# Editing a 63-residue minibinder against a phosphotransferase domain

The target is an aminoglycoside phosphotransferase domain-containing protein from Sordariales.

Target sequence: MVNHSRNNFAKVDARQVIGQLEQYMSQIRTIPNTANKSMAICNTHGGPIADMRLRGGKPLGPFRDEADFSKLMRYSDDPGRRRHAIVFTHADMNPRNILMDQFKRPDGSRGWMVTGIVDWEMAGFYPEG

Starting binder sequence: GRLELILFAETEDPEVLEAIKELIQVYIKNRKNYKKVEKSAEKVRKLAKEKGIEVPVKVRRIQ

Predicted complex (target, then binder):
Amino acid sequence: MVNHSRNNFAKVDARQVIGQLEQYMSQIRTIPNTANKSMAICNTHGGPIADMRLRGGKPLGPFRDEADFSKLMRYSDDPGRRRHAIVFTHADMNPRNILMDQFKRPDGSRGWMVTGIVDWEMAGFYPEG
Amino acid sequence: GRLELILFAETEDPEVLEAIKELIQVYIKNRKNYKKVEKSAEKVRKLAKEKGIEVPVKVRRIQ
């Protein structure tokens, strides 16, 4: 049993919103880490990070590099771990933190767009991925 | 009164992006100081305007 109209509407809007977010995140990843020159993995002021996927958001680090980070998180467990770029990251990106609003297309139909992202308190420099 | 920083800036301009990072830093350090965070937000808006870039930034109180 197929719900075509609801699925098609949700897929198109979700794809547009995901595309906005992916472009935005690729843009903010270019922000250089000037907060801590010796500890590449750090929050926005060079201190410990907090990521809700890690230890329930408890502060960790900062860490010199991904190798030091991986030592603490050894249960993630690929011991031949790939090097990832350290990039500026929101670190708490879930749907609750994404504000959206409707807009009217020229043909009179309505679409959705991202208008804001909130809850920036965990932002910092993290390994990509 | 805790503050909420609402931010969505689609730009590749490195100066605007640096200003956005600084705003986020100011927000994180000053979660209850509206005047300080709003001053930093206005710096982002002014810089973006000089470059012809729209940067939606809003600072508001939440309970």
């Amino acid at each position: 049993m197929v719900n075509h109209s609801r699925n098609n509407f949700a897929k198109v809007d979700a794809r547009q919103v995901i595309g906005q977010l992916e472009q935005y995140m690729s843009q903010i990843r270019t922000i250089p880490n000037t907060a801590n020159k010796s500890m590449a993995i750090c929050n926005t002021h060079g201190g410990p990070i907090a990521d809700m996927r890690l230890r329930g958001g408890k502060p960790l680090g900062p860490f010199r590099d991904e190798a030091d980070f991986s030592k603490l998180m050894r249960y993630s467990d690929d011991p031949g771990r790939r090097r990832h770029a350290i990039v500026f990251t929101h670190a708490d990106m879930n749907p609750r933190n994404i504000l959206m609003d409707q807009f009217k297309r020229p043909d009179g139909s309505r679409g959705w767009m991202v208008t804001g992202i909130v809850d920036w308190e965990m932002a910092g420099f993290y390994p990509e991925g | 009164g805790r503050l909420e920083l609402i931010l969505f800036a689609e730009t590749e301009d490195p100066e605007v992006l640096e200003a956005i990072k600084e705003l986020i830093q100011v927000y994180i350090k000053n979660r209850k100081n509206y005047k300080k965070v709003e001053k930093s937000a206005e710096k982002v808006r002014k810089l973006a305007k000089e470059k012809g870039i729209e940067v939606p930034v809003k600072v508001r109180r939440i309970q």

Nobody has measured how tightly any of these designs bind; the structures and the outcomes below are all computed predictions.

## Strand 1 and the loop that follows it

Q: Round 1 makes one edit, E10Q, in the binder loop just after strand 1. Does the E10Q variant retain less predicted affinity for the target than the starting design?

A: No, it is predicted to hold more, and it becomes the baseline. In the starting design, binder E10 only brushes against target Q20 and Q27. Q10 stays just as loosely placed, though it now reaches the neighborhood of target Q23 and Y24 too. The edit removes a negative charge and keeps a similar size and polarity. The nearby target residues are uncharged, so a neutral side chain may simply suit them better, but contacts this light explain little of the gain.

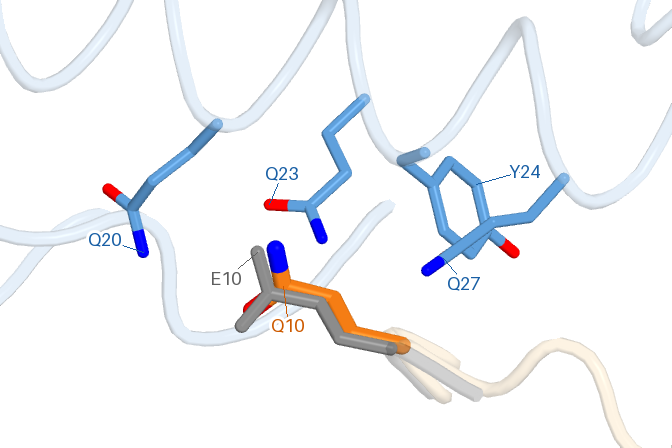
Close-up of E10Q, with the old side chain in gray, the new one in orange and target residues Q20, Q23, Y24 and Q27 in blue. Each close-up shows one of several predicted models, with close polar atoms joined by dashes; the text follows the consensus of the predictions, so the two can differ.

Q: Round 2 moves a hydroxyl group from one binder residue to another: F8Y on strand 1 and Y27F on helix 1. What consequence does the pair have for predicted binding?

A: Binding is predicted to become weaker, so the baseline keeps F8 and Y27. Binder F8 sits against target Q20, Y24, V114 and I117. Y8 keeps most of that company and adds T115 and G116, but loses Q20. On the helix, Y27 lies loosely near target W120 and E121, and F27 stays near W120 only. One possible reason is that a polar hydroxyl is less welcome among the nonpolar side chains around residue 8. The two edits came together, so neither can be blamed alone.

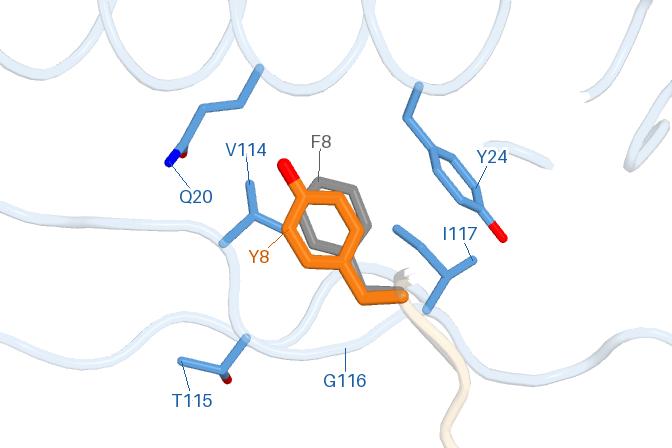
Close-up of F8Y, with target residues Q20, Y24, V114, T115, G116 and I117.

Q: Round 3 returns to the loop with Q10L and adds P56T on the binder's strand 2. Is it true that this pair would leave predicted binding unaffected?

A: No, predicted binding rises, and both edits join the baseline. Q10 had only loose contact with its target neighbors, whereas L10 settles firmly against target Q23 and Y24. Residue 56 lies at the margin, with slight contact to target T115 both before and after. The likelier contributor is therefore L10, whose nonpolar side chain can pack against the ring of Y24, though the round doesn't separate the two edits. F8 loses its contact with Q20 along the way.

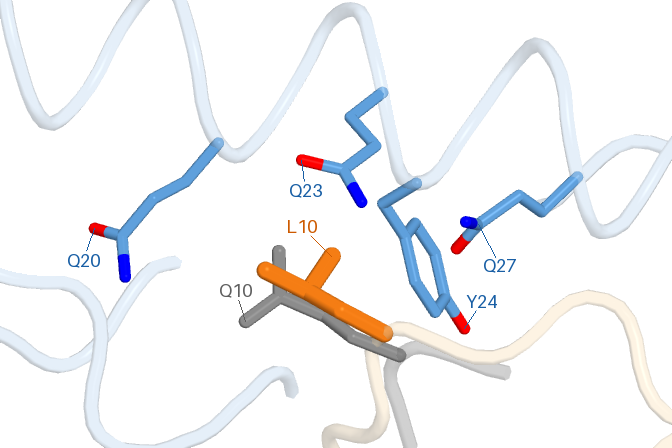
Close-up of Q10L, with target residues Q20, Q23, Y24 and Q27.

## Helix 1 near I31, and the strand beside it

Q: Round 4 edits two helix 1 positions, L17G and K29R. Would you be so kind as to tell me whether this variant is predicted to bind more tightly or more loosely than the baseline?

A: Much more loosely, unfortunately, and the baseline stands. Binder L17 packs against target I28 and I31, while G17 has no side chain to offer and keeps only a faint touch on I31. Binder K29 rests on target H45; R29 does the same and adds a hydrogen bond to it. Since the contacts at 29 are kept or improved, the lost leucine is the more plausible cause, but the round can't prove it.

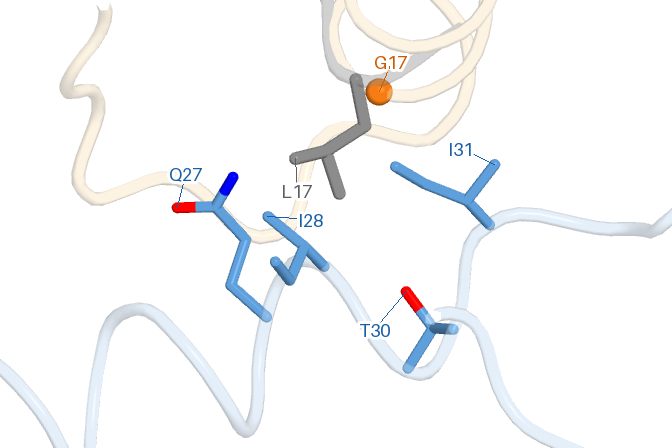
Close-up of L17G, with target residues Q27, I28, T30 and I31.

Q: Round 5 changes three binder residues: L5R and F8D on strand 1, and E12D in the loop after it. Does this variant retain less predicted affinity than the baseline?

A: Yes, far less, and none of the three is kept. In the baseline, L5 packs against target W120, F8 against Y24, V114 and I117, and E12 against Q27. For the variant, the prediction doesn't settle on a dependable placement, so there are no new contacts to interpret. Putting charges where L5 and F8 meet nonpolar target side chains is a reasonable suspect, but the three edits can't be told apart.

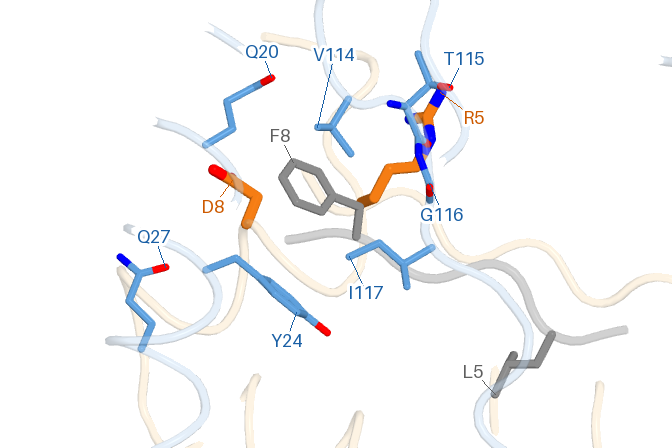
Close-up of L5R and F8D, the variant laid onto the earlier design's pose, with target residues Q20, Y24, Q27, V114, T115, G116 and I117.

Q: Round 6 tries two ring-bearing side chains on helix 1, L17Y and Y27H. What consequence does this have for predicted binding?

A: Binding is predicted to become much weaker, and the baseline is unchanged. Y17 gives up the leucine's packing on target I28 and I31 and leans on Q27 instead. Y27 had been packing on target W120 and E121 and hydrogen bonding to E121; H27 keeps no lasting contact with the target. Both positions lose something, so the drop may come from either or both. F8 also loses its contact with I117.

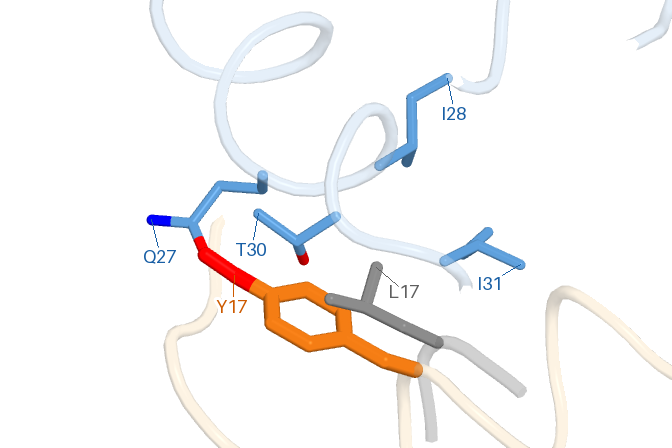
Close-up of L17Y, with target residues Q27, I28, T30 and I31.

## Helix 1 along the T44–H45 loop

Q: Round 7 pairs E4L on strand 1 with I28P on helix 1. Is it true that these edits would leave predicted binding unaffected?

A: No, predicted binding drops a long way, and E4 and I28 stay in the baseline. At position 4, either side chain packs on target V118, so that contact survives. At position 28, isoleucine packs on target T44, H45 and E121, while proline is left with a light touch on W120. Proline also tends to disrupt helices, which makes it the likelier culprit, although E4L isn't cleared by this result.

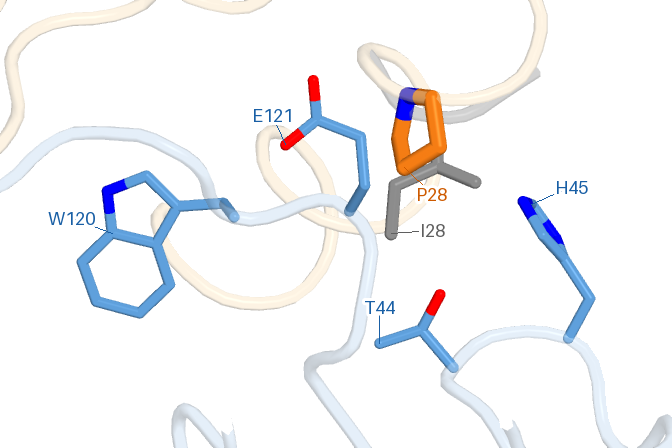
Close-up of I28P, with target residues T44, H45, W120 and E121.

Q: Round 8 edits two more helix 1 residues, E18M and Q25H. Would you tell me whether this variant is predicted to bind more tightly or more loosely than the baseline?

A: More tightly, and both edits move into the baseline. E18 has only slight contact with target I31, P32 and T34, whereas M18 packs properly on P32. An uncharged, nonpolar side chain plausibly fits beside that proline better than glutamate does. Q25 already packs on target T44 and H45 and hydrogen bonds there, and H25 keeps up both kinds of contact. The gain can't be divided between the two edits. Nearby, K21 trades a hydrogen bond with T34 for one to the backbone of T44, and K29 loses its packing on H45.

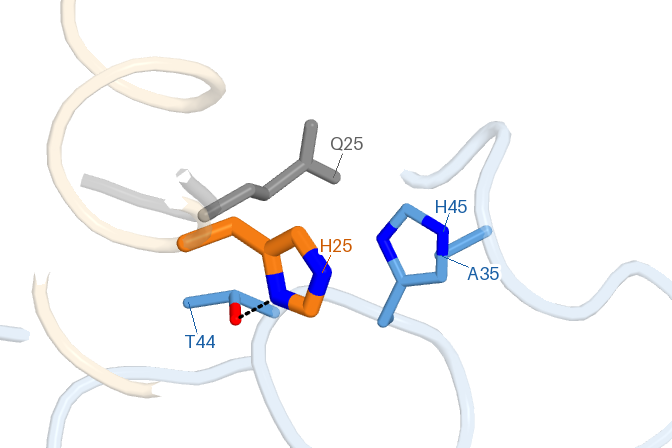
Close-up of Q25H, with target residues A35, T44 and H45.

## The W120 surface and E121

Q: Round 9 combines L7G on strand 1 with I24F on helix 1. Does this variant retain less predicted affinity than the baseline?

A: Yes, far less, and the baseline keeps L7 and I24. Binder L7 packs on target W120 while its backbone pairs with that of target I117. I24 packs on target F88 and W120. The variant's placement on the target is too uncertain to say what G7 or F24 does. Glycine certainly removes the side chain that met W120, which may be part of the trouble, but the share owed to I24F is unknown.

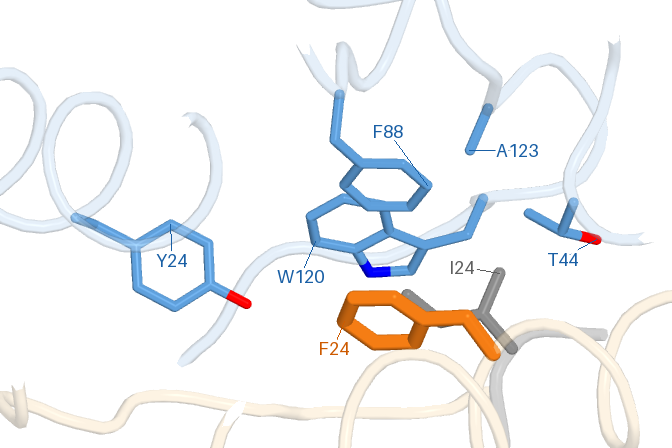
Close-up of I24F, with target residues Y24, T44, F88, W120 and A123.

Q: Round 10 makes three edits: E4L on strand 1, Y27W on helix 1 and R31A in the loop after that helix. What consequence do they have for predicted binding?

A: Binding is predicted to become much weaker, so all three are dropped. In the baseline, E4 packs on target V118, Y27 on W120 and E121, and R31 forms a salt bridge with E121. Again the variant has no trustworthy placement from which to read new contacts. Alanine can't carry the positive charge that paired with E121, so losing that salt bridge is one likely cost, mixed here with two other changes.

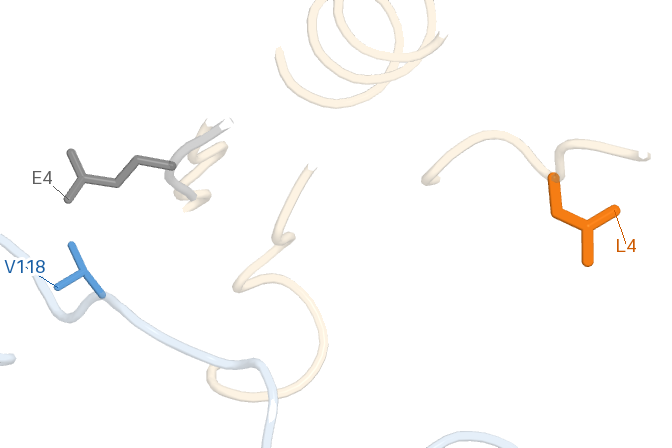
Close-up of E4L, the variant laid onto the earlier design's pose, with target residue V118.

Q: Round 11 tests L17Y again, this time with R31N. Is it true that the pair would leave predicted binding unaffected?

A: No, predicted binding drops, and the baseline holds. Y17 looks well occupied, packing on target Q27, I28 and I31 and hydrogen bonding to Q27. N31, however, has no lasting contact with the target, and the salt bridge from R31 to E121 is gone. Binder R2 picks up a salt bridge to E121, which evidently isn't enough to restore the prediction. The loss of R31's charge may matter, but several smaller contacts vanish as well, including E12 on Q27.

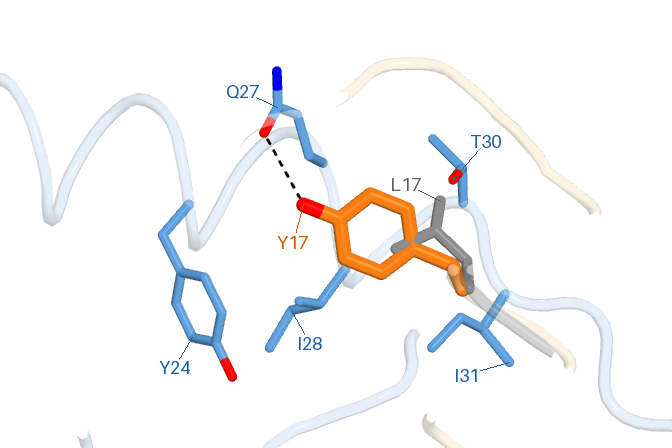
Close-up of L17Y, with target residues Y24, Q27, I28, T30 and I31.

## The face of helix 1 toward I31, F88 and H45

Q: Round 12 edits three helix 1 positions, K21L, H25Q and K29G. Would you tell me whether this variant is predicted to bind more tightly or more loosely than the baseline?

A: More tightly, and all three edits are carried forward, which brings the original glutamine back at 25. L21 keeps the packing of K21 on target I31 and F88 but gives up a hydrogen bond to the backbone of T44. Between two nonpolar neighbors, leucine is plausibly more at ease than a charged lysine. Q25 still packs on T44 and hydrogen bonds to its backbone. K29 had no lasting contact to lose, and G29 only grazes H45. The credit belongs to the trio.

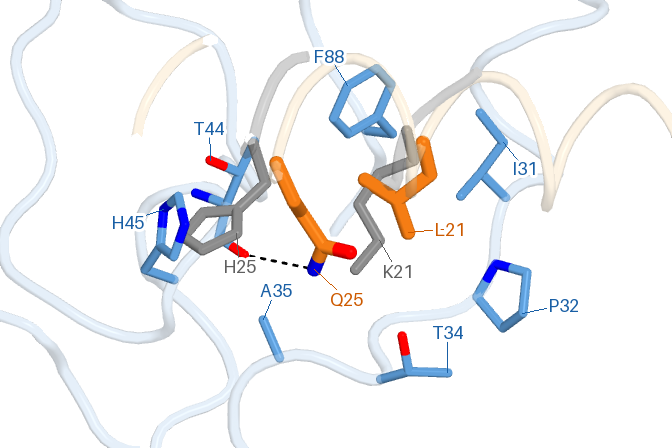
Close-up of K21L and H25Q, with target residues I31, P32, T34, A35, T44, H45 and F88.

Q: Round 13 makes a single edit, L17F. Does the variant retain less predicted affinity than the baseline?

A: Yes, far less, and L17 stays. This is a clean test, because nothing else changes. It is also a puzzling one: L17 packs on target I31 alone, while F17 packs on I31, I28 and Q27. More contacts come with a much poorer prediction, so the contact list doesn't explain the result. The larger, rigid ring may fit less comfortably here than leucine, but that is only an inference.

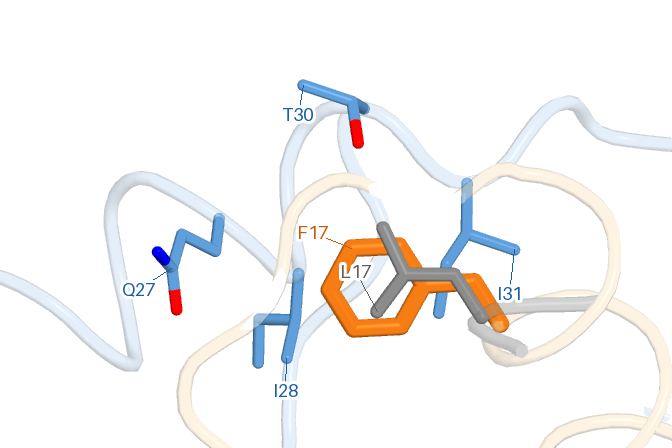
Close-up of L17F, with target residues Q27, I28, T30 and I31.

Q: Round 14 pairs F8D on strand 1 with L17A on helix 1. What consequence does this have for predicted binding?

A: Binding is predicted to become much weaker, and the baseline is unchanged. D8 abandons target Y24, V114 and I117 for T115 and G116. A17 still packs on I31, though with a smaller side chain. The lost nonpolar contacts at 8 offer a sensible partial explanation, since a charged aspartate can't replace a phenylalanine there. The contribution of L17A stays hidden.

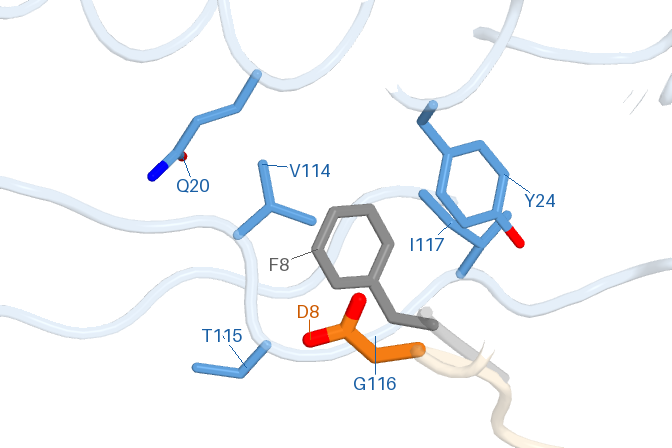
Close-up of F8D, with target residues Q20, Y24, V114, T115, G116 and I117.

Q: Round 15 makes one edit, I28T, on helix 1. Is it true that it would leave predicted binding unaffected?

A: Yes, essentially unaffected, so the baseline keeps isoleucine. I28 packs on target H45 and E121. T28 gives up that packing and hydrogen bonds to T44 and H45 instead. The polar contacts appear to make up for the nonpolar ones, which suggests this spot tolerates either kind of side chain.

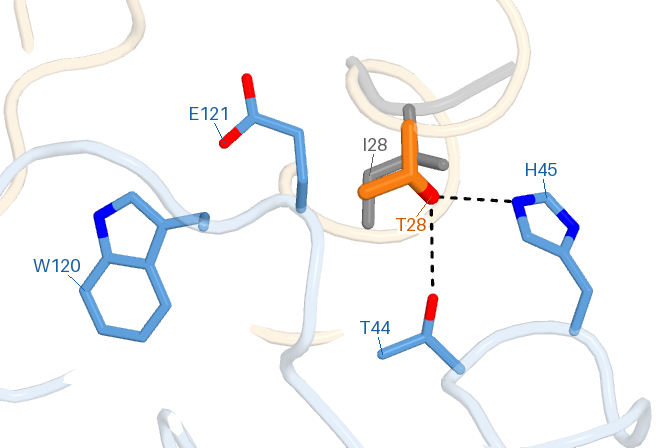
Close-up of I28T, with target residues T44, H45, W120 and E121.

## Around target Y24, from F8 to T11

Q: Round 16 edits F8H on strand 1 and L10I in the following loop. Would you tell me whether this variant is predicted to bind more tightly or more loosely than the baseline?

A: Much more loosely, and neither edit is kept. H8 holds on to target V114 and gains T115, but loses Y24 and I117. I10 still packs on Q23 but no longer on Y24. Both edits therefore retreat from Y24, and the more polar histidine may also suit the nonpolar surroundings of residue 8 less well. Which edit costs more is unknown.

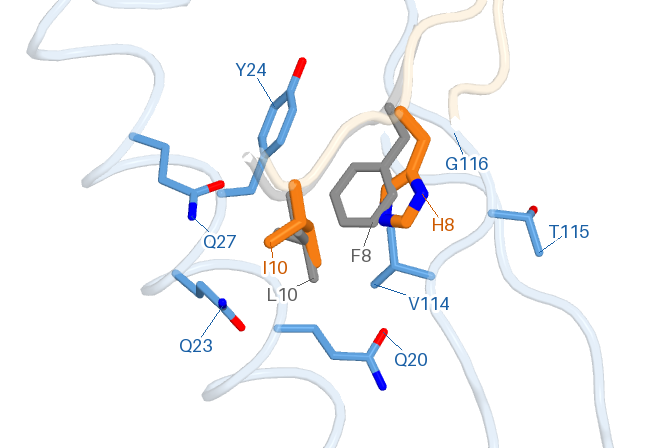
Close-up of F8H and L10I, with target residues Q20, Q23, Y24, Q27, V114, T115 and G116.

Q: Round 17 makes three edits, F8W on strand 1 with L10N and E12Q in the loop. Does this variant retain less predicted affinity than the baseline?

A: Yes, far less, and the baseline stands. W8 touches more of the target than F8 did, adding Q20, L21 and T115. N10 swaps packing on Q23 and Y24 for hydrogen bonds to Q23 and Q27, and Q12 still packs on Q27. The contacts look plentiful, so they don't account for the drop. Tryptophan's extra bulk could be a strain, but the round can't confirm it.

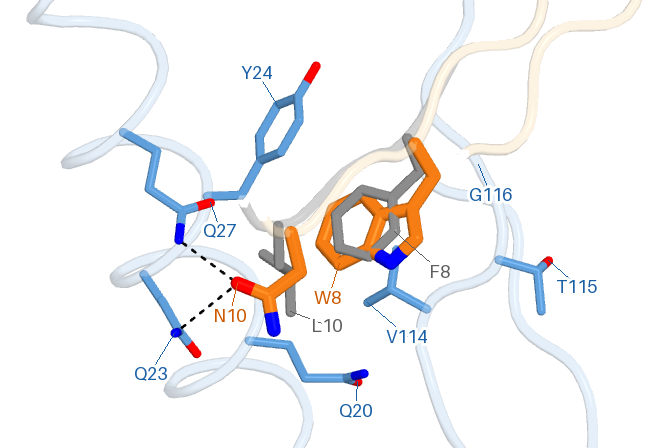
Close-up of F8W and L10N, with target residues Q20, Q23, Y24, Q27, V114, T115 and G116.

Q: Round 18 pairs T11A in the loop with I24L on helix 1. What consequence does this have for predicted binding?

A: Binding is predicted to become much weaker, and the baseline is kept. Yet both edited residues hold their contacts: the backbone of residue 11 still hydrogen bonds to target Q27, and L24 still packs on F88 and W120. The losses lie elsewhere, with L5 leaving W120 and I28 leaving E121. They may contribute, but nothing shows which edit causes them.

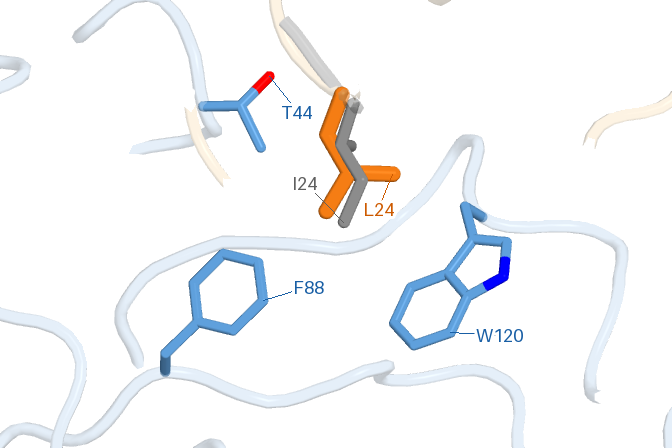
Close-up of I24L, with target residues T44, F88 and W120.

## The finished design

The best design overall is the one reached in round 12, predicted to bind far better than the start. It differs from the starting sequence by E10L, E18M, K21L, K29G and P56T.

Final binder sequence: GRLELILFALTEDPEVLMAILELIQVYIGNRKNYKKVEKSAEKVRKLAKEKGIEVTVKVRRIQ

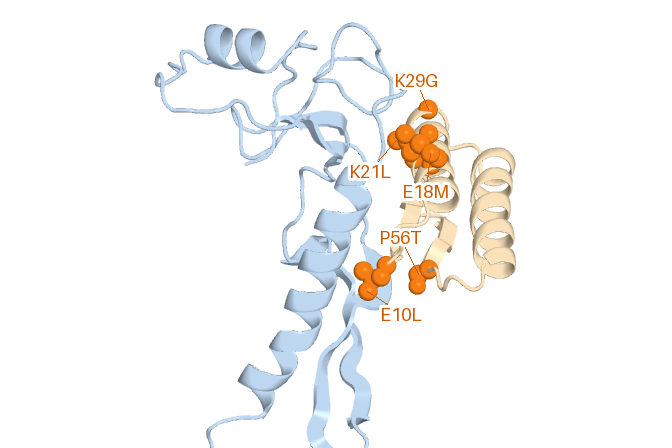
The whole final complex, with the target in pale blue, the binder in pale orange and the side chains that differ from the start as orange spheres.

## What this target wants from a binder

The predictions favor a nonpolar strand 1 lying along target V114–W120. L5 and L7 meet W120, and F8 sits among Y24, V114 and I117. Every replacement tried at 8 (Y, D, H, W) did worse, always alongside other edits, so phenylalanine is the safest choice rather than a proven need.

On helix 1, leucine at 17 has the firmest support: phenylalanine alone was much worse, and glycine, alanine and tyrosine also failed in company. Nonpolar side chains at 10, 18 and 21 came in with improvements, facing Y24, P32, and I31 with F88. Isoleucine at 24 looks worth keeping, and position 28 accepts isoleucine or threonine.

Polar partners matter at the edges. Q25 suits T44 and H45, with histidine also workable. Y27 and R31 both reach E121, and the rounds that replaced them all lost ground, though never through a single edit.

The predictions advise against charge at 5 or 8, proline at 28 and loss of the positive charge at 31, each with the doubt that comes from combined edits. They also warn against counting contacts: F17 and W8 touched more of the target and still fared much worse.